# Side-chain replacements in a nanobody against an ABM domain-containing protein

The target was an ABM domain-containing protein from Bacteroidota.

Target sequence: MYYPLIAKWTILPGNEVKAATALTKLAQDVNEKEPGTLLYMVHVPNFDEKSLPTPPSGEVIFWEIYENQDAFFKHLNGPIFKEFVKTYGSLFLSDFSNPPQVFMITEVLTQIEGFSRKAF

Starting nanobody, numbered sequentially along the chain: QVQLVESGGGVVQPGRSLRLSCAASGFTDDIYLMGWYRQAPGKQRELVARIFVGTSVTNYADSVKGRFTISRDNSKNTMYLQMNSLKPEDTAVYYCAALVLGEGVQFTPYWGQGTQVTVSS

Structure prediction before any mutation:
């Protein structure tokens, strides 16, 4: 059974271009080197369109699907993601007052129902 | 045993300087981020300055920019806060904090016991 999740991060103000570049490379490296990651899409809000509610400035949304839980943990503990966090973590909001998930919110999901008409 | 120990606090007159030190010991996992927080009586604890260990990137609260400087000595595993041009509103207990990156990108926060800084005429 596939392992789907959404992750939400926040880019610190003034770092949008640098963060977008780093996130692009992250997704490319995952695609090239982590075959257990079936889907890895990185989004920012489209502020030219009306969203309800208005999304937070700096929001990043990851849509991820892994073959299974083991594939997800291989990504989390793998060199690509660890190096990304060490090198670029300073571009994102973080806080000592709460556990580390303040800037790395992850929601693992159970699919109730759905379909896909074509691959993205 | 993981420990963060602050030192260097004291009583000083406005306009003077202090340097705080935070000695980190017993850490076996990577320290990702270190920082200084402060809490004045009747107020919430607030971030003063932080430093990302791998990149040496720093961030400061607006109220201390240009006056305070955070630095770290990797060889001694010690973090410093140089506090110049001290003001009465800088009076607070100052806490050292560290965020440790573990397996599964699990971050664990550690706090020191705090050191008092009092700026008074």
């Amino acid at each position: 059974m596939y392992y789907p999740l959404i992750a939400k991060w926040t880019i610190l103000p003034g770092n949008e271009v640098k963060a977008a570049t780093a996130l692009t490379k992250l997704a490319q490296d995952v695609n090239e080197k982590e075959p257990g990651t079936l889907l890895y899409m990185v989004h920012v809000p489209n502020f030219d369109e009306k969203s309800l509610p208005t999304p937070p400035s700096g929001e990043v949304i990851f849509w991820e699907i892994y073959e299974n839980q083991d594939a997800f943990f291989k990504h989390l503990n793998g060199p690509i993601f660890k190096e990304f966090v060490k090198t670029y973590g300073s571009l994102f909001l973080s806080d000592f007052s709460n556990p580390p998930q303040v800037f790395m919110i992850t929601e693992v999901l159970t699919q109730i129902e759905g379909f896909s008409r074509k691959a993205f | 045993q993981v420990q963060l120990v602050e030192s260097g606090g004291g009583v000083v007159q406005p306009g003077r300087s202090l340097r705080l030190s935070c000695a980190a010991s017993g850490f076996t996992d990577d320290i990702y981020l270190m920082g200084w927080y402060r809490q004045a009586p009747g107020k919430q604890r607030e971030l003063v300055a932080r430093i990302f260990v791998g990149t040496s990137v720093t961030n400061y609260a607006d109220s201390v920019k240009g006056r305070f400087t955070i630095s770290r000595d990797n060889s001694k595993n010690t973090m410093y806060l140089q506090m110049n041009s001290l003001k009465p509103e800088d009076t607070a207990v100052y806490y050292c904090a560290a965020l440790v990156l573990g397996e599964g990108v699990q971050f664990t926060p550690y706090w020191g016991q705090g050191t008092q800084v009092t700026v008074s005429s």

All structures and outcomes were computed predictions, and none was measured in the laboratory.

## F52→Y/G104→L

When F52→Y/G104→L was modeled, the complex was strongly stabilized relative to the starting nanobody. In CDR3, G104 had offered only a backbone hydrogen bond to target N77. Leucine kept that bond and added contact with target F73 and L76. In CDR2, tyrosine lay against target S90 as phenylalanine had, and elsewhere binder P109 gained contact with target P100. Covering the hydrophobic helix surface plausibly helped, although the two replacements were not separated. This design became the parent.

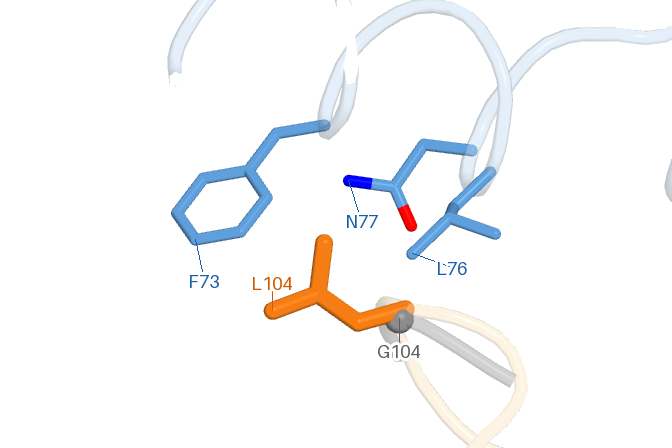
G104→L beside target F73, L76 and N77, with the old side chain in gray, the new one in orange and target residues in blue. Throughout, dashed lines are the polar contacts of just the one model drawn; some don't hold up in repeat predictions, and the text doesn't count them.

## T55→I/L99→F

T55→I/L99→F on the binder sent predicted binding sharply down from the parent. Binder T55 in CDR2 had rested against target T87, and L99 in CDR3 against the target loop residues F96 and P100. The new design could not be placed reliably on the target. An aromatic ring may have crowded the loop, or position 55 may have needed a polar group. The parent was retained.

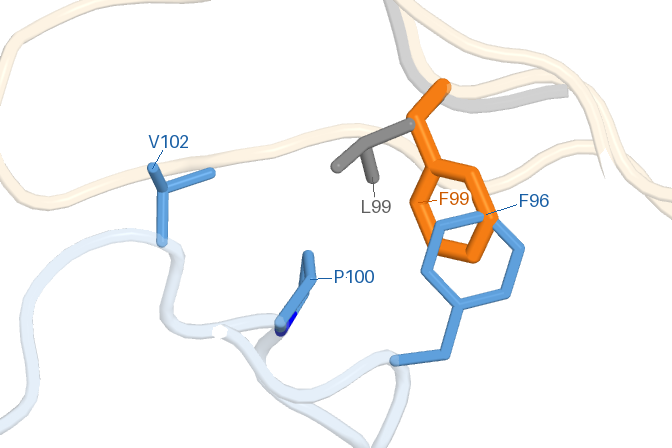
L99→F laid onto the parent's pose, with target F96, P100 and V102.

## L104→F

For the binder carrying L104→F, predicted association was strongly disfavored relative to the parent. Phenylalanine preserved the contacts with target F73 and L76 and the backbone bond to N77, and also leaned against N77. Binder R50 lost its hydrogen bond to target S94. The local contacts did not explain so large a decline, though the ring may have been too bulky for this site. Leucine was kept.

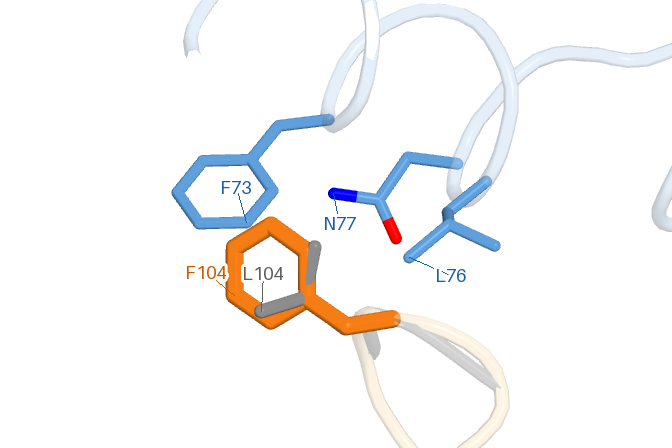
L104→F with target F73, L76 and N77.

## F107→V

Modeling F107→V greatly destabilized the complex relative to the parent. Both side chains at this CDR3 position touched target V102, but other contacts shifted. Binder R50 lost its bond to target S94, binder T55 left target T87, and binder L99 left target P100, while binder L104 gained contact with target N77. These scattered changes suggested that the large ring helped to seat the whole binder. The replacement was dropped.

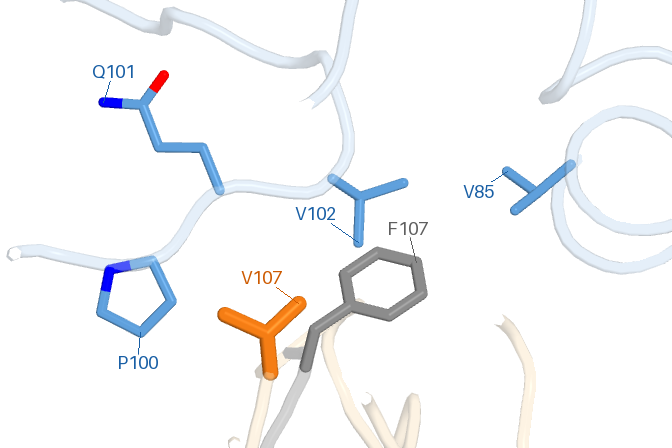
F107→V with target V85, P100, Q101 and V102.

## E103→D/L104→G

With E103→D/L104→G, predicted binding fell far below that of the parent. Binder E103 had only grazed target N77, whereas aspartate formed a salt bridge with target K82. Glycine retained the backbone bond to target N77 but gave up F73 and L76. The links from binder R50 to target S94 and from binder L99 to target P100 also disappeared. The new charge pair apparently could not make up for the missing side chain at 104, and neither replacement was kept.

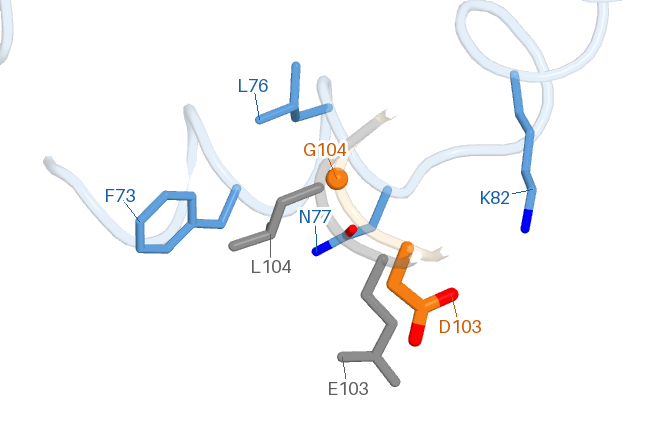
E103→D/L104→G with target F73, L76, N77 and K82.

## E103→L/V105→I

For the design carrying E103→L/V105→I, computed association was much less favorable than for the parent. Leucine settled against target N77. At binder position 105, isoleucine kept target L76 and F81 and exchanged V85 for M104. Binder R50 lost its bond to target S94, and framework W111 lost contact with target F96. A hydrophobic side chain beside the polar N77 may have been a poor match, but neither replacement was tested alone. The parent was unchanged.

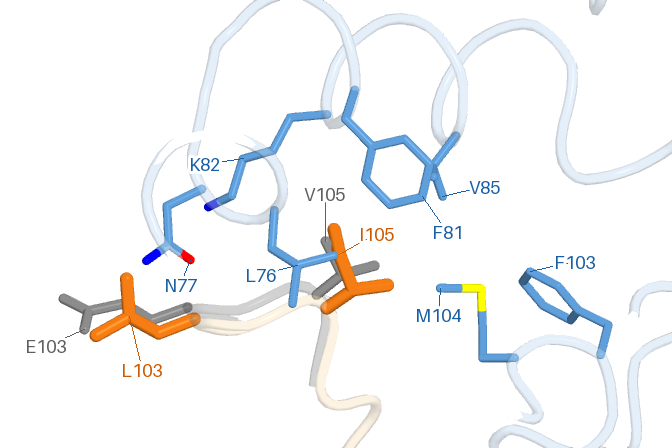
E103→L/V105→I with target L76, N77, F81, V85 and M104.

## Y32→N

When Y32→N was modeled, the complex was severely destabilized. In the parent, this CDR1 tyrosine lay against target V85 and V102 and hydrogen-bonded to the V85 backbone. With asparagine, no dependable arrangement of the two proteins emerged. The short amide probably could neither cover the valines nor reach the backbone, and tyrosine stayed.

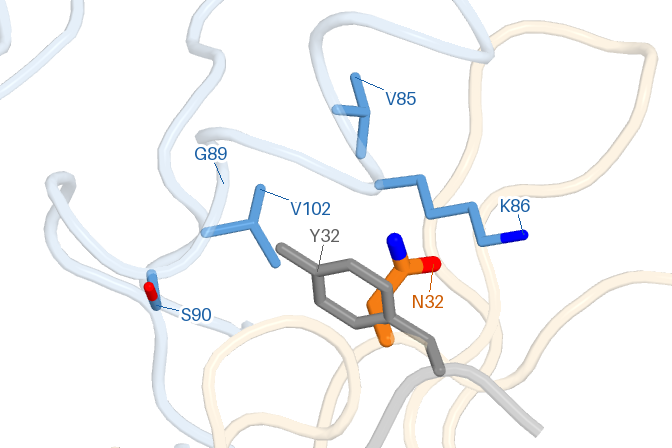
Y32→N with target V85, K86, G89, S90 and V102.

## A98→G

A98→G on the binder lowered predicted binding steeply from the parent. A98 in CDR3 had made only marginal contact with target F96, yet its replacement left the binder's placement uncertain. Direct contacts did not account for this. Glycine may have loosened the base of the loop, next to binder L99. Alanine was retained.

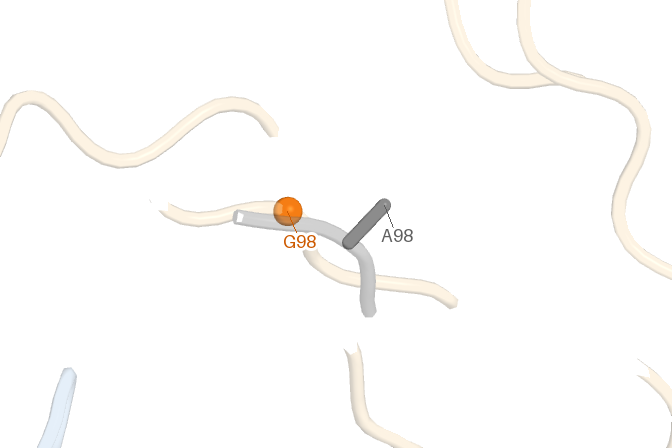
A98→G, with no target residue close enough to be drawn.

## P109→W

For the binder carrying P109→W, predicted association was favored over the parent. Proline had touched only target P100. Tryptophan spread across target F96, N98 and P100 and hydrogen-bonded to the backbone of F96 and S97. An indole offers a broad face and a hydrogen-bond donor, both absent from proline, which probably suited this loop.

Binder D30, R50 and F107 gained contact with target K86, F96 and M104, respectively. Binder Y37 parted from target F96 and binder V57 from target S90, and R50 lost its bond to target S94. That bond, also lost in several poorer designs, therefore seemed dispensable. This design became the parent.

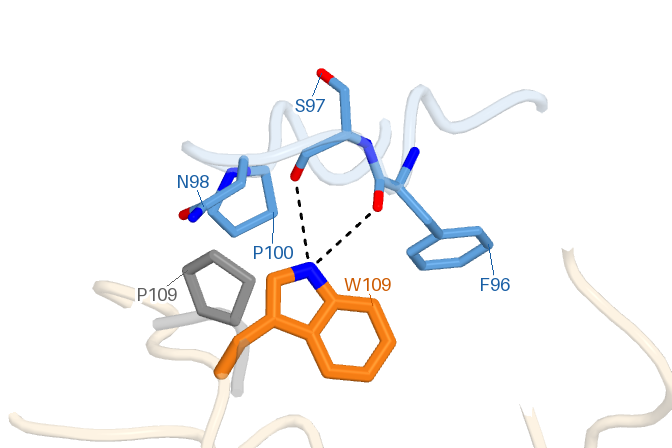
P109→W with target F96, S97, N98 and P100.

## T55→N/V105→I

Modeling T55→N/V105→I stabilized the complex relative to the parent. Where threonine had simply rested on target T87, asparagine hydrogen-bonded to the T87 backbone and to S90. Binder V57 also regained contact with target S90. Isoleucine met target L76, F81 and M104, as valine had in this parent. The new bonds at the helix end offered a likely explanation, but fuller hydrophobic packing could also have contributed. Both replacements were carried forward.

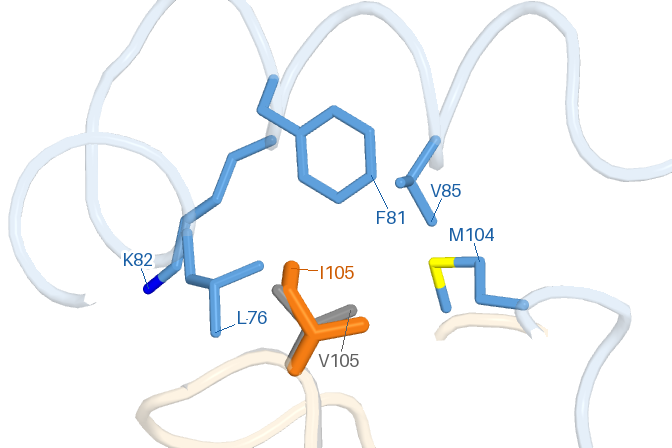
V105→I with target L76, F81, K82, V85 and M104.

## L104→V/W109→M

L104→V/W109→M brought predicted binding down from the parent. Valine preserved leucine's contacts with target F73, L76 and N77. Methionine reached only target P100, giving up F96, N98 and the bonds to the loop backbone. The contacts pointed to the loss of tryptophan, although a cost from valine could not be excluded. Neither was adopted.

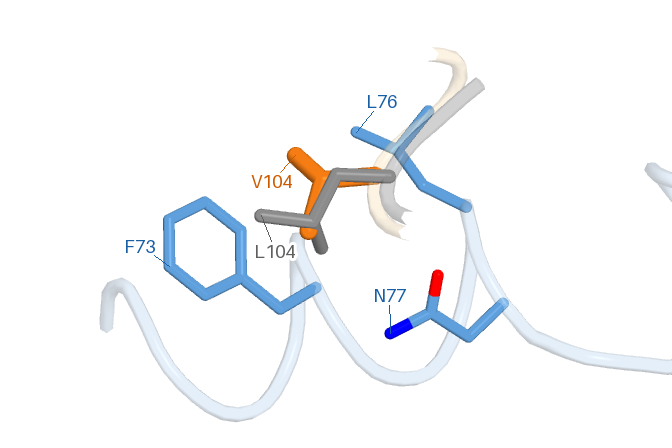
L104→V with target F73, L76 and N77.

## V57→N

For the binder carrying V57→N, predicted association was on par with the parent. At this CDR2 position, a nonpolar contact with target S90 became a hydrogen bond to the same residue. The new bond may have only repaid the cost of removing water from the polar groups. Valine remained.

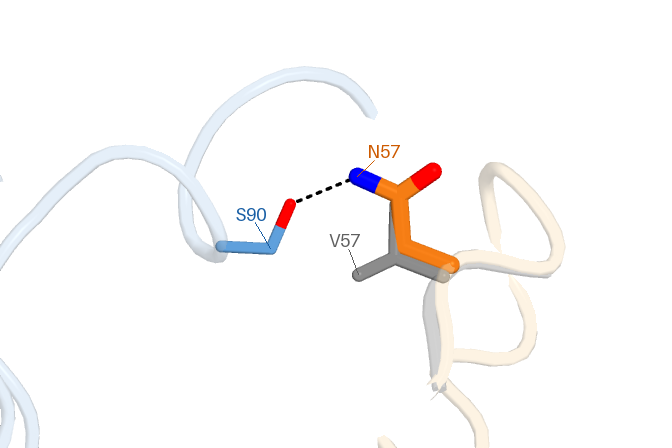
V57→N with target S90.

## E103→D/L104→D

When E103→D/L104→D was modeled, the complex was about as stable as with the parent. Binder D103 merely brushed target N77 and K82. Binder D104 lost target L76, kept F73 and the backbone bond to N77, and formed a further hydrogen bond to N77. Binder Y32 also gained contact with target F96. Polar bonding appeared able to offset some hydrophobic contact at position 104. The parent was retained.

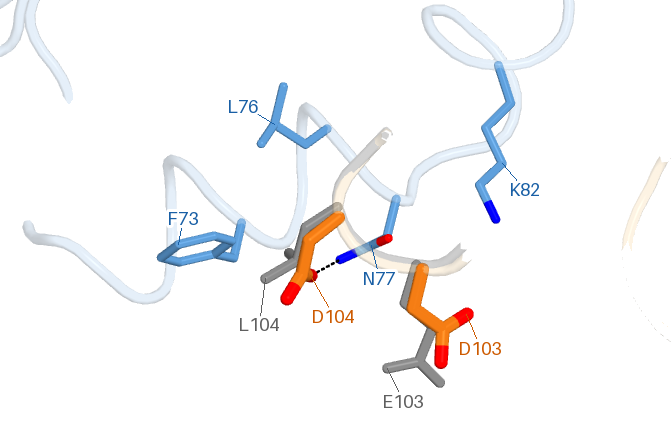
E103→D/L104→D with target F73, L76, N77 and K82.

## L104→N/I105→V

L104→N/I105→V left predicted binding level with the parent. Like aspartate, asparagine held target F73 and the backbone bond while trading L76 for another hydrogen bond to N77. Valine maintained contact with target L76, F81 and M104. Leucine, aspartate and asparagine are similar in shape, so fit may have mattered more than polarity at binder position 104. Neither replacement was carried forward.

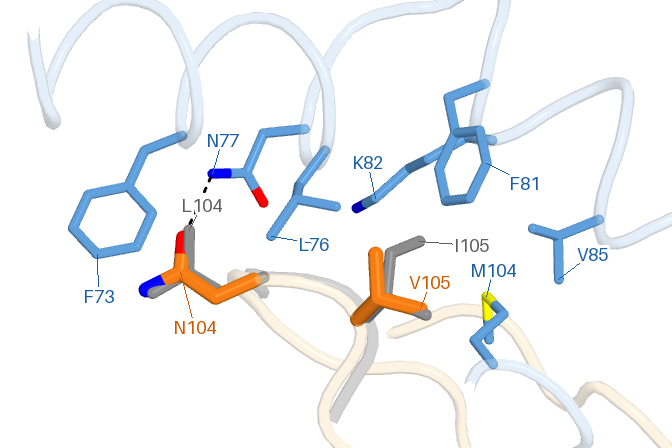
L104→N/I105→V with target F73, L76, N77, F81 and M104.

## Y52→N

For the design carrying Y52→N, computed association was heavily disfavored relative to the parent. Tyrosine had lain against target S90, and the asparagine design had no well-defined position on the target. Since phenylalanine had made the same contact, the aromatic ring was probably the important feature. Tyrosine was kept.

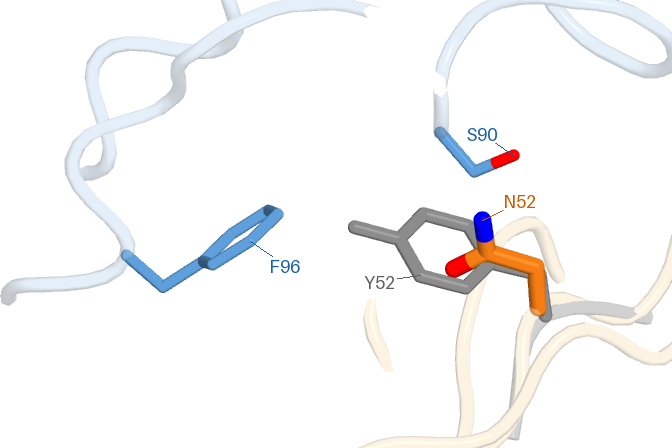
Y52→N laid onto the parent's pose, with target S90 and F96.

## V57→S/E103→D

Modeling V57→S/E103→D left the stability of the complex essentially unaffected. Serine replaced valine's contact with target S90 by a hydrogen bond, and aspartate hydrogen-bonded to target N77, which glutamate had scarcely reached. Competition from water may again have limited the value of such bonds. The parent stood.

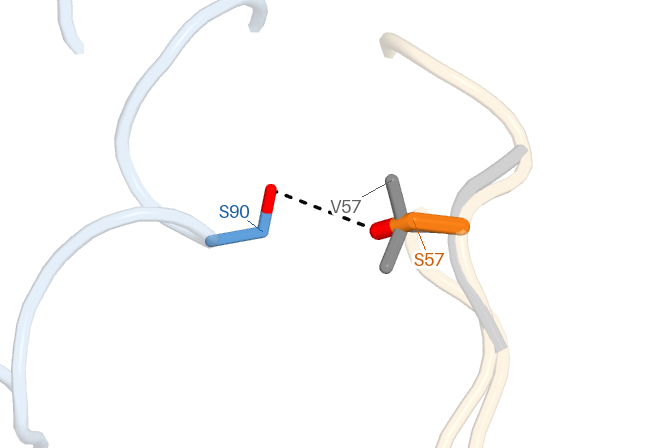
V57→S with target S90.

## L99→K/W109→Q

With L99→K/W109→Q, predicted binding dropped far below that of the parent. Both original side chains had covered target F96 and P100, and tryptophan had also bonded to the loop backbone. No trustworthy model of the new complex was obtained. Placing a charge and a flexible amide against this hydrophobic surface was probably costly, though their shares could not be separated. Both were discarded.

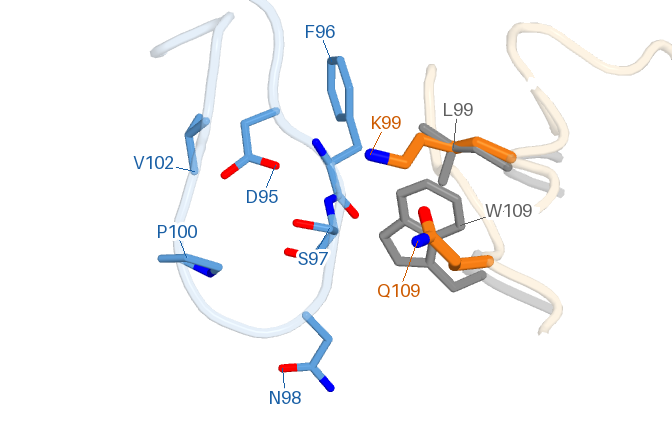
L99→K/W109→Q with target F96, S97, N98 and P100.

## F52→Y/T55→N/G104→L/V105→I/P109→W

The best design overall combined these replacements. Its predicted binding was far better than that of the starting nanobody, and its interface was modeled with confidence.

Final sequence: QVQLVESGGGVVQPGRSLRLSCAASGFTDDIYLMGWYRQAPGKQRELVARIYVGNSVTNYADSVKGRFTISRDNSKNTMYLQMNSLKPEDTAVYYCAALVLGELIQFTWYWGQGTQVTVSS

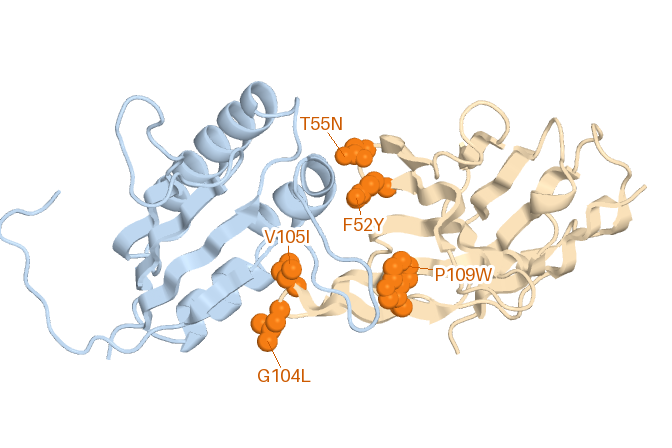
The whole final complex, with the target in pale blue, the binder in pale orange and side chains that differ from the start as orange spheres.

The predictions favored a binder that covered both the target loop around F96 and P100 and the helical surface from F73 to S90. At the loop, they favored binder L99 and W109, pairing hydrophobic contact with backbone hydrogen bonds, along with a large ring at 107. Along the helices, they favored valine or isoleucine at binder position 105 and a medium-sized side chain at 104, where aspartate and asparagine matched leucine in paired replacements. They also favored binder Y32 against target V85 and V102, an aromatic ring at binder position 52 against target S90 and, less certainly, asparagine at 55.

Binder position 57 tolerated small polar residues and 103 tolerated either acid, without predicted gain. The predictions disfavored shrinking the aromatic residues at 32, 52 or 107, placing glycine at 98, and placing phenylalanine at 104. Designs with glycine at 104, leucine at 103, isoleucine at 55, or replacements of L99 or W109 also fared worse, although each carried a second change that may have shared the cost.